Interviewer: The target is VPS35 homolog B from Pentapetalae, possibly just one domain: MVVASNADLGSKPPSSALSVRFQTVETLSNISAPELALQLFLQCAEAANDCDLEPVAYVFFTQAFILYEEEISDSRAQITAIHLIIETLQRMHVFGVENRDTLTHKATRYSAKLLKKPDQ

The starting design is a 78-residue minibinder: MNGEELYEEAEKELKEIIKKYNSGEISFEEAKELALKLVKRFLKGLKPLIEGASEEEKEEINDLAIEFLIEMRERLVQ

In silico complex, binder last:
């Protein structure tokens, strides 16, 4: 008797066990790659903003925050990243009030955390 | 071009950029510049499809764009 197992409707990422091996070996995920990836995602969010694609812009902006939180641990890199986040948000106009307030508040909290550590 | 055709063309180009980066043919700075230009072209191609689209079509197009950009993140940050 065969019982059909029903996969959840959640999306499964395309995966190939063999291709993961090559990606892992060939990555140049040195100390500068997360910072450049963050720059790229902010630029992509701005591109979505210029096209009036608010949901896309919001997702990519939040992905930049996730990169900041998870991959950028050097304090000098964090300062540079937060400045770039704030400057990028200031150039963007696609967000409604709620989304803009959410992103602005998050950036302000991270900036405040860094200021309590500076060499002063 | 329709959204799916734009996605397929963009995905093909993205895979070429990632292949060159992973092989060391180009630097991450070069890959970033190429990927950004690709993203701008892709999103600009989607914009007129959203104008005049039904709410359902807009949602599908936005989901397409988000899916493409998430894939790009996973390939570049891994």
């Amino acid at each position: 008797m065969v019982v059909a197992s029903n996969a959840d409707l959640g999306s499964k990422p395309p995966s190939s066990a063999l291709s993961v091996r090559f990606q892992t070996v060939e990555t140049l995920s040195n100390i500068s790659a997360p910072e450049l990836a963050l720059q790229l995602f902010l630029q992509c969010a701005e591109a979505a903003n210029d096209c009036d694609l608010e949901p896309v812009a919001y997702v990519f902006f939040t992905q930049a925050f996730i990169l900041y939180e998870e991959e950028i641990s050097d304090s000098r890199a964090q300062i540079t990243a937060i400045h770039l986040i704030i400057e990028t948000l200031q150039r963007m106009h696609v967000f409604g009030v709620e989304n803009r307030d959410t992103l602005t508040h998050k950036a302000t909290r991270y900036s405040a955390k860094l200021l309590k550590k500076p060499d002063q | 071009m329709n959204g799916e055709e734009l996605y397929e063309e963009a995905e093909k180009e993205l895979k070429e950029i990632i292949k060159k980066y992973n092989s060391g043919e180009i630097s991450f700075e070069e890959a970033k510049e190429l990927a950004l230009k690709l993203v701008k072209r892709f999103l600009k191609g989607l914009k007129p499809l959203i104008e005049g689209a039904s709410e359902e079509e807009k949602e599908e197009i936005n989901d397409l764009a988000i899916e493409f950009l998430i894939e790009m993140r996973e390939r570049l940050v891994q």

Where do they meet?

Designer: Mainly on a helical, largely hydrophobic target surface running from Leu36 to Gln63, which faces the binder's second and third helices. All structures and binding changes here are computed for each variant, not measured.

Interviewer: Does the first substitution, L69H, weaken or strengthen the binder's grip?

Designer: It weakens it greatly, in the prediction. Leu69, on helix 3, packs against the target's Phe60. Histidine also reaches Val59 and Gln63, but the pose shifts and the binder's Tyr21 and Arg73 each lose a contact. That rearrangement may be the cost.

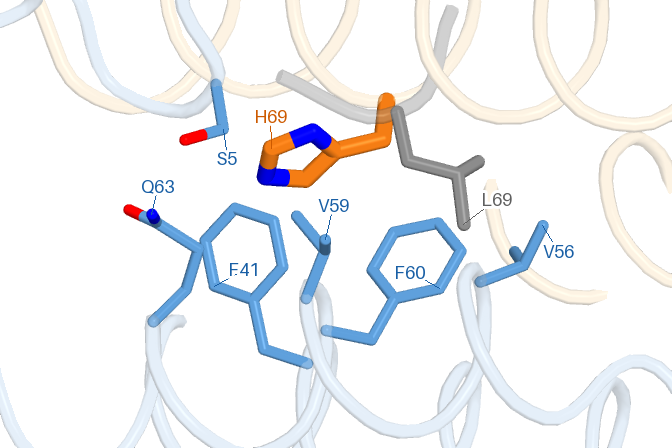
L69H near the target's Val59, Phe60 and Gln63, with the old side chain gray, the new one orange and target residues blue. Each close-up shows one of several predicted models, with close polar atoms joined by dashes; the discussion ignores those that don't recur across predictions.

Interviewer: Does K32A weaken the interaction?

Designer: No, the predicted interaction tightens. Lys32, on helix 2, lies against the target's Leu36 and Leu40 and hydrogen-bonds to Gln43. Alanine keeps only Leu40. A long, charged side chain may suit those leucines poorly enough to outweigh its hydrogen bond. K32A is carried forward, and each step builds on the best design so far.

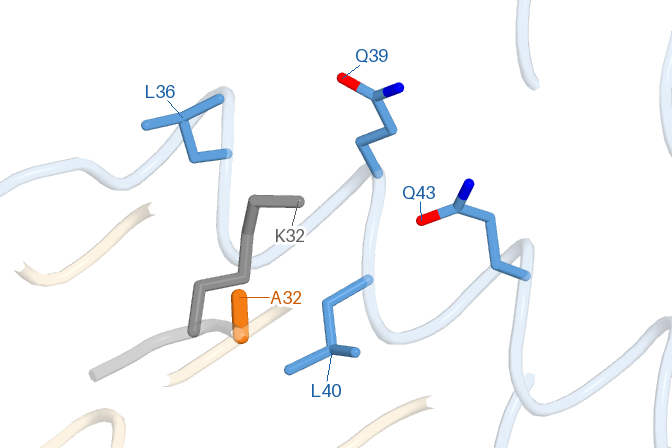
K32A with the target's Leu36, Leu40 and Gln43.

Interviewer: What would you expect V77F to do to binding?

Designer: Probably nothing. Val77, in the binder's tail, touches the target's Ala37, Phe41 and Leu67. Phenylalanine trades Leu67 for Ile31 and Leu40, while the pose shifts and some packing elsewhere goes. Gains and losses seem to cancel, and valine stays.

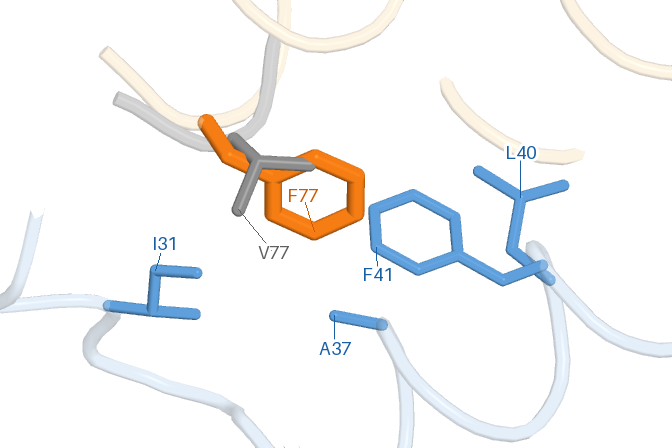
V77F with the target's Ile31, Ala37, Leu40 and Phe41.

Interviewer: Is the grip weaker or stronger with L43I+I66D?

Designer: Far weaker, by prediction, and the binder cannot be placed reliably. Beforehand, its Leu43 contacts the target's Ala47, Ala48 and Leu53, and its Ile66 covers Pro55, Val56 and Val59. Isoleucine branches closer to the backbone, and aspartate brings charge to a nonpolar patch. Either could be responsible.

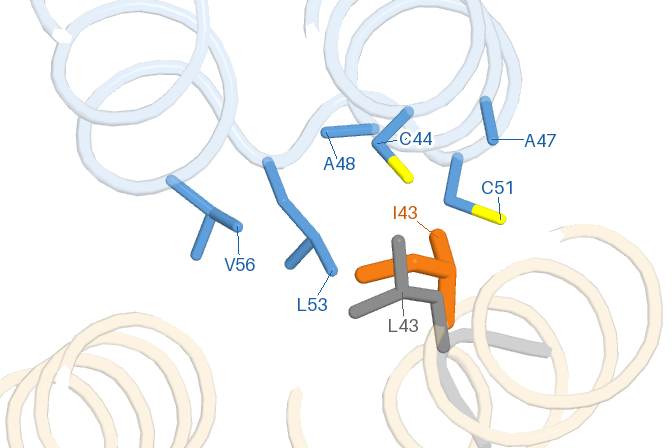
L43I laid onto the earlier pose, near the target's Ala47, Ala48 and Leu53.

Interviewer: Does F28L loosen the interaction?

Designer: Yes, the modelled loss is large. Phe28, on helix 2, spans the target's Ala33, Leu36 and Ala37. Leucine reaches only Leu36, and the pose moves. The broad ring apparently covers a surface that leucine cannot.

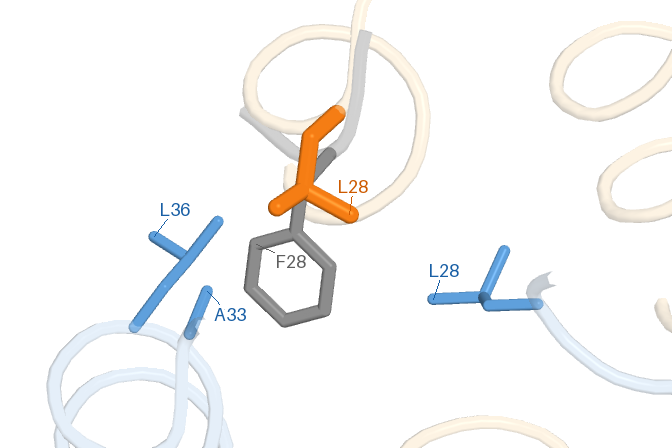
F28L with the target's Ala33 and Leu36.

Interviewer: What do you expect from I50N+R73K?

Designer: Probably stronger binding. Asn50, on helix 2, touches the target's Leu53 as isoleucine does. On helix 3, Lys73 keeps arginine's contact with Phe41 and packs against Gln63 instead of hydrogen-bonding to it. In the shifted pose, the binder's Leu36 gains the target's Leu40, and its Leu43 gains Cys51. That seating may help, though neither substitution can be credited alone. Both join K32A in the best design so far.

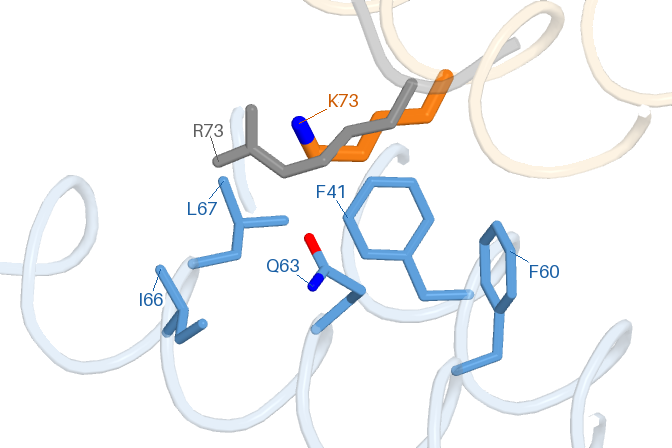
R73K with the target's Phe41, Phe60 and Gln63.

Interviewer: On this new background, does V77F weaken or strengthen the grip?

Designer: Neither, the predicted grip is essentially unchanged. Phenylalanine keeps valine's contact with the target's Ala37 and swaps Phe41 for Leu40, while some contacts elsewhere lapse. Extra bulk again brings no apparent benefit.

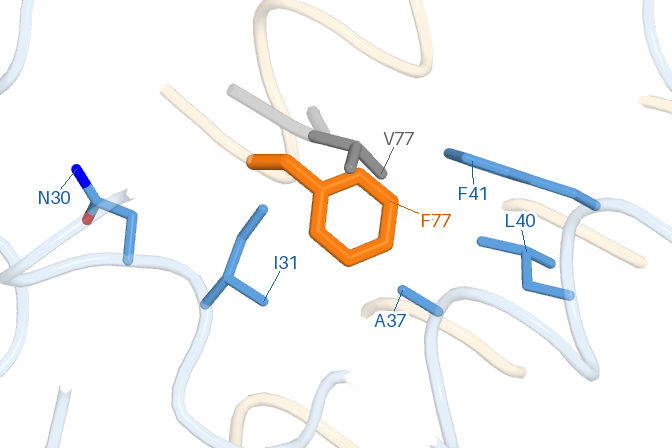
V77F with the target's Ala37, Leu40 and Phe41.

Interviewer: Does N50P weaken the interaction?

Designer: Yes, it is predicted to. Proline gives up asparagine's contact with the target's Leu53, the pose shifts, and the binder's Leu43 loses Cys51 and Leu53. Lacking a backbone amide hydrogen, proline may distort this end of helix 2.

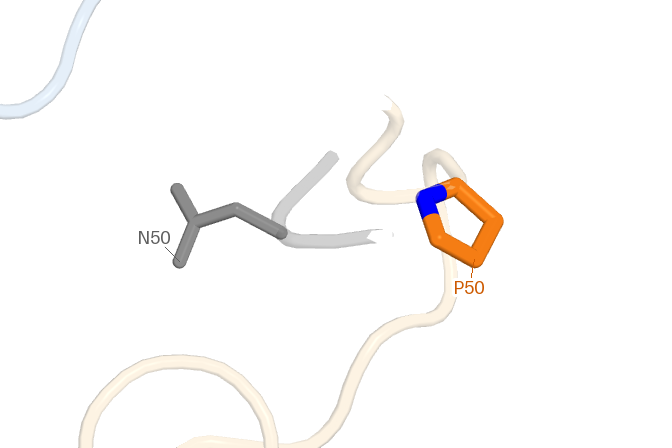
N50P, with no target residue close enough to be drawn.

Interviewer: How would you expect Y21E+V39L to affect binding?

Designer: Probably weaken it a great deal. Tyr21, on helix 1, hydrogen-bonds to the target's Ser32, whereas glutamate finds no stable partner. Val39, on helix 2, rests on Cys44, and leucine extends to Phe60 too. The pose shifts, costing the binder's Phe28, Ile66 and Ile70 contacts. Crowding by leucine is plausible, but the two effects are not separated.

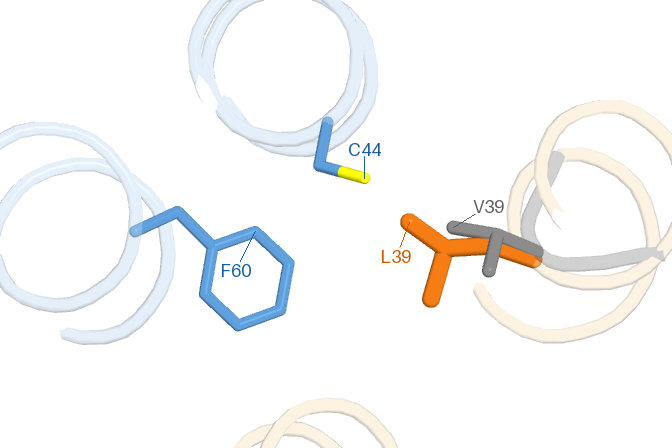
V39L with the target's Cys44 and Phe60.

Interviewer: Does K44W+L69D loosen or tighten the grip?

Designer: It loosens it, according to the prediction. The binder's Lys44 only grazes the target's Cys51, while tryptophan packs against Asp50 and Cys51. Asp69 stays on Phe60 and adds a hydrogen bond to Gln63, in a shifted pose. Placing a charge against that ring may cost more than the new contacts return, though tryptophan could contribute.

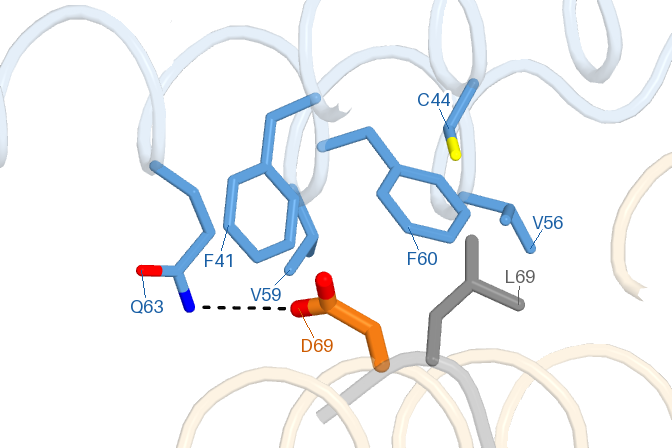
L69D with the target's Phe60 and Gln63.

Interviewer: Is the interaction weaker with L36P+K47Q?

Designer: Yes, much weaker as modelled. The binder's Leu36 lies across the target's Leu40, Gln43 and Cys44, and proline loses Cys44. Gln47 keeps lysine's contact with Cys51 and hydrogen-bonds to its backbone. The pose shifts and helix 3 sheds contacts. A proline within helix 2 is the likelier cause, but it is not tested alone.

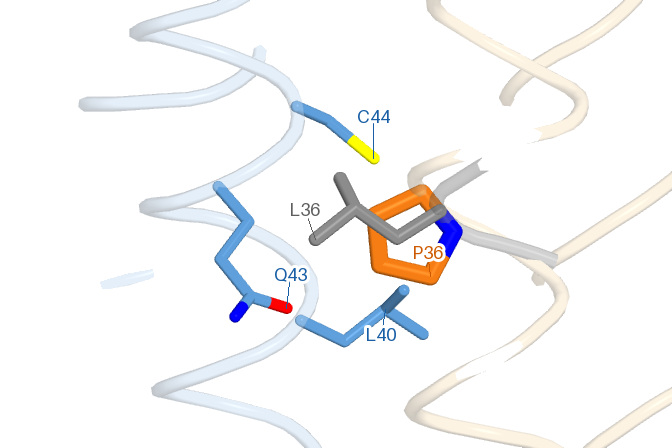
L36P with the target's Leu40, Gln43 and Cys44.

Interviewer: What would you expect L69H to do on the best design so far?

Designer: Probably nothing. Histidine keeps leucine's contact with the target's Phe60 and adds Phe41 and Gln63. The pose shifts, the binder's Ile66 and Ile70 lose contacts, and Lys73 gains a hydrogen bond to Gln63. The contacts do not clearly explain the contrast with the first step, but tolerance evidently depends on the background. Leucine stays.

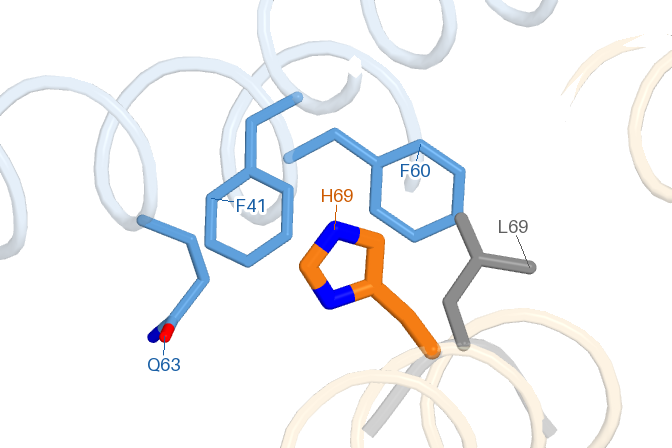
L69H with the target's Phe41, Phe60 and Gln63.

Interviewer: Does Q78H weaken or strengthen the grip?

Designer: Neither, in the prediction. The binder's last residue, Gln78, makes a backbone-to-backbone hydrogen bond with the target's Asn30, and histidine holds no lasting contact. That bond seems to matter little.

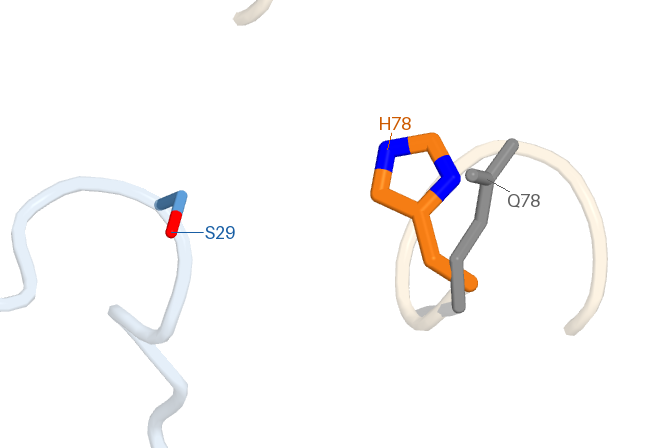
Q78H near the target's Ser29.

Interviewer: Does L43Q weaken the interaction?

Designer: Yes, the computed weakening is large. Glutamine keeps leucine's contacts with the target's Ala47, Ala48, Cys51 and Leu53, and even hydrogen-bonds to the backbone of Ala48, though the pose shifts. Burying an amide in this nonpolar hollow probably costs more than that bond repays. Given the earlier pair containing L43I, leucine's shape may matter too.

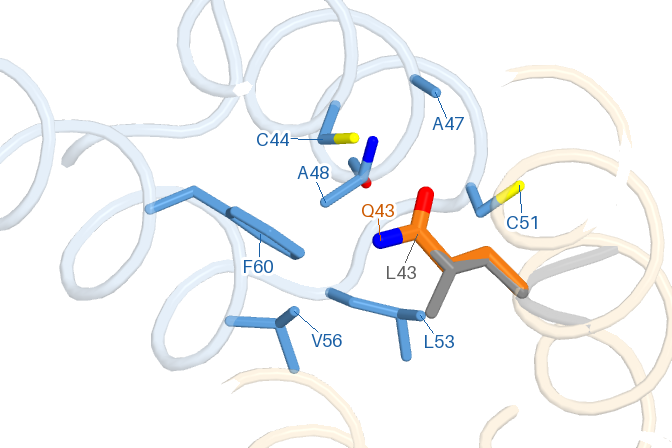
L43Q with the target's Ala47, Ala48, Cys51 and Leu53.

Interviewer: What effect would you expect from V77T?

Designer: Probably none. Valine packs against the target's Ala37 and Phe41, while the similarly shaped but more polar threonine just brushes Ala37. Since phenylalanine is also neutral, this position appears to contribute little.

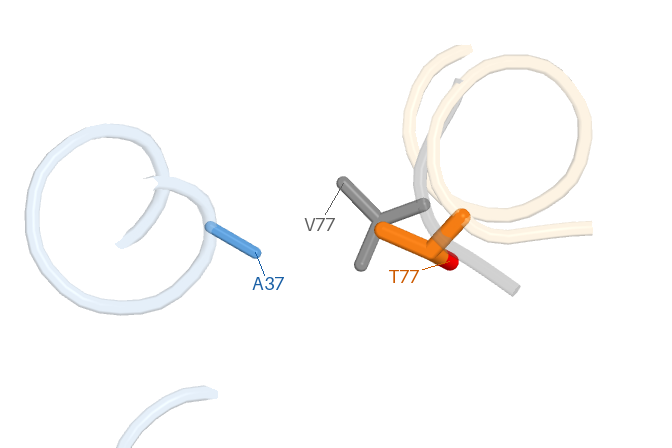
V77T beside the target's Ala37.

Interviewer: Is the grip weaker or stronger with Y21K?

Designer: Neither, it is predicted to stay about level. Lysine drops tyrosine's hydrogen bond to the target's Ser32, while the binder's Lys73 gains one to Gln63. Losing the Ser32 bond therefore seems insufficient to explain Y21E+V39L, leaving the negative charge or the larger leucine as candidates.

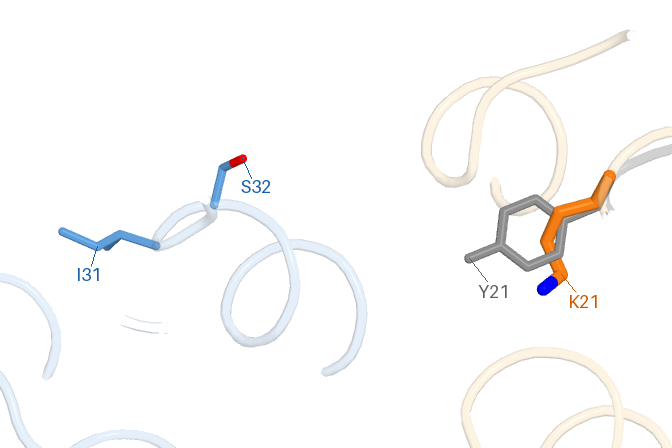
Y21K near the target's Ile31 and Ser32.

Interviewer: Does N22F+A32G weaken the interaction?

Designer: No, the predicted interaction is essentially unaffected. Asn22, on helix 1, skims the target's Ser5 and Asn6, and phenylalanine forms no steady contact. Glycine, like alanine at binder position 32, only grazes the target's Leu40. There seems little to lose at either spot.

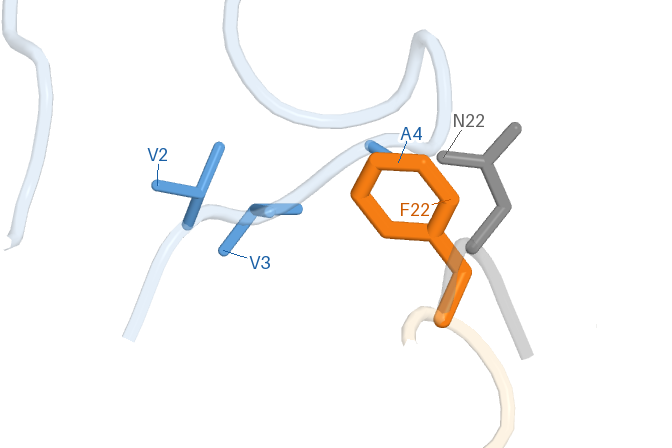
N22F near the target's Val2, Val3 and Ala4.

Interviewer: Which design is best overall?

Designer: The one carrying K32A+I50N+R73K, predicted to bind far better than the start, with a confidently modelled interface: MNGEELYEEAEKELKEIIKKYNSGEISFEEAAELALKLVKRFLKGLKPLNEGASEEEKEEINDLAIEFLIEMKERLVQ

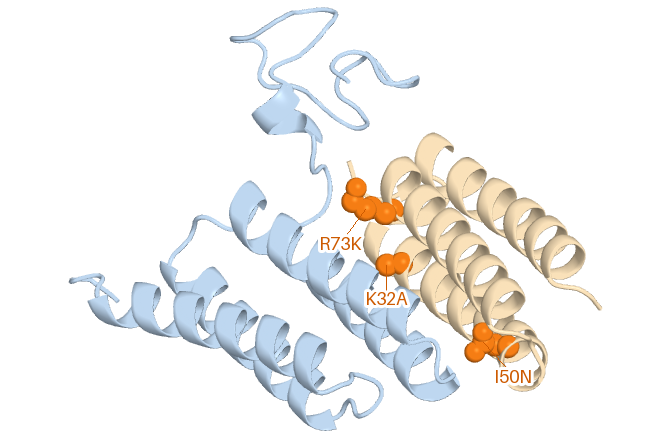
The final complex, with the target pale blue, the binder pale orange and side chains that differ from the start as orange spheres.

Interviewer: What does this target want from a binder?

Designer: The predictions favor nonpolar packing from two intact helices. The clearest needs are an aromatic ring at binder position 28, over the target's Leu36 and Ala37, and leucine at 43, among Ala47, Ala48, Cys51 and Leu53. The binder's Leu36, Val39 and Ile66 look worth keeping, although they change only in pairs. Leucine is the safest choice at 69, against the target's Phe60, where histidine's effect depends on context.

They also favor a small residue at 32, and Asn50 together with Lys73. Binder positions 22, 77 and 78 tolerate the changes tried, and 21 accepts lysine. They argue against proline in helix 2, a polar residue at 43 and, less certainly, aspartate at 66 or 69. An extra hydrogen bond is not predicted to make up for a poor match to this hydrophobic surface.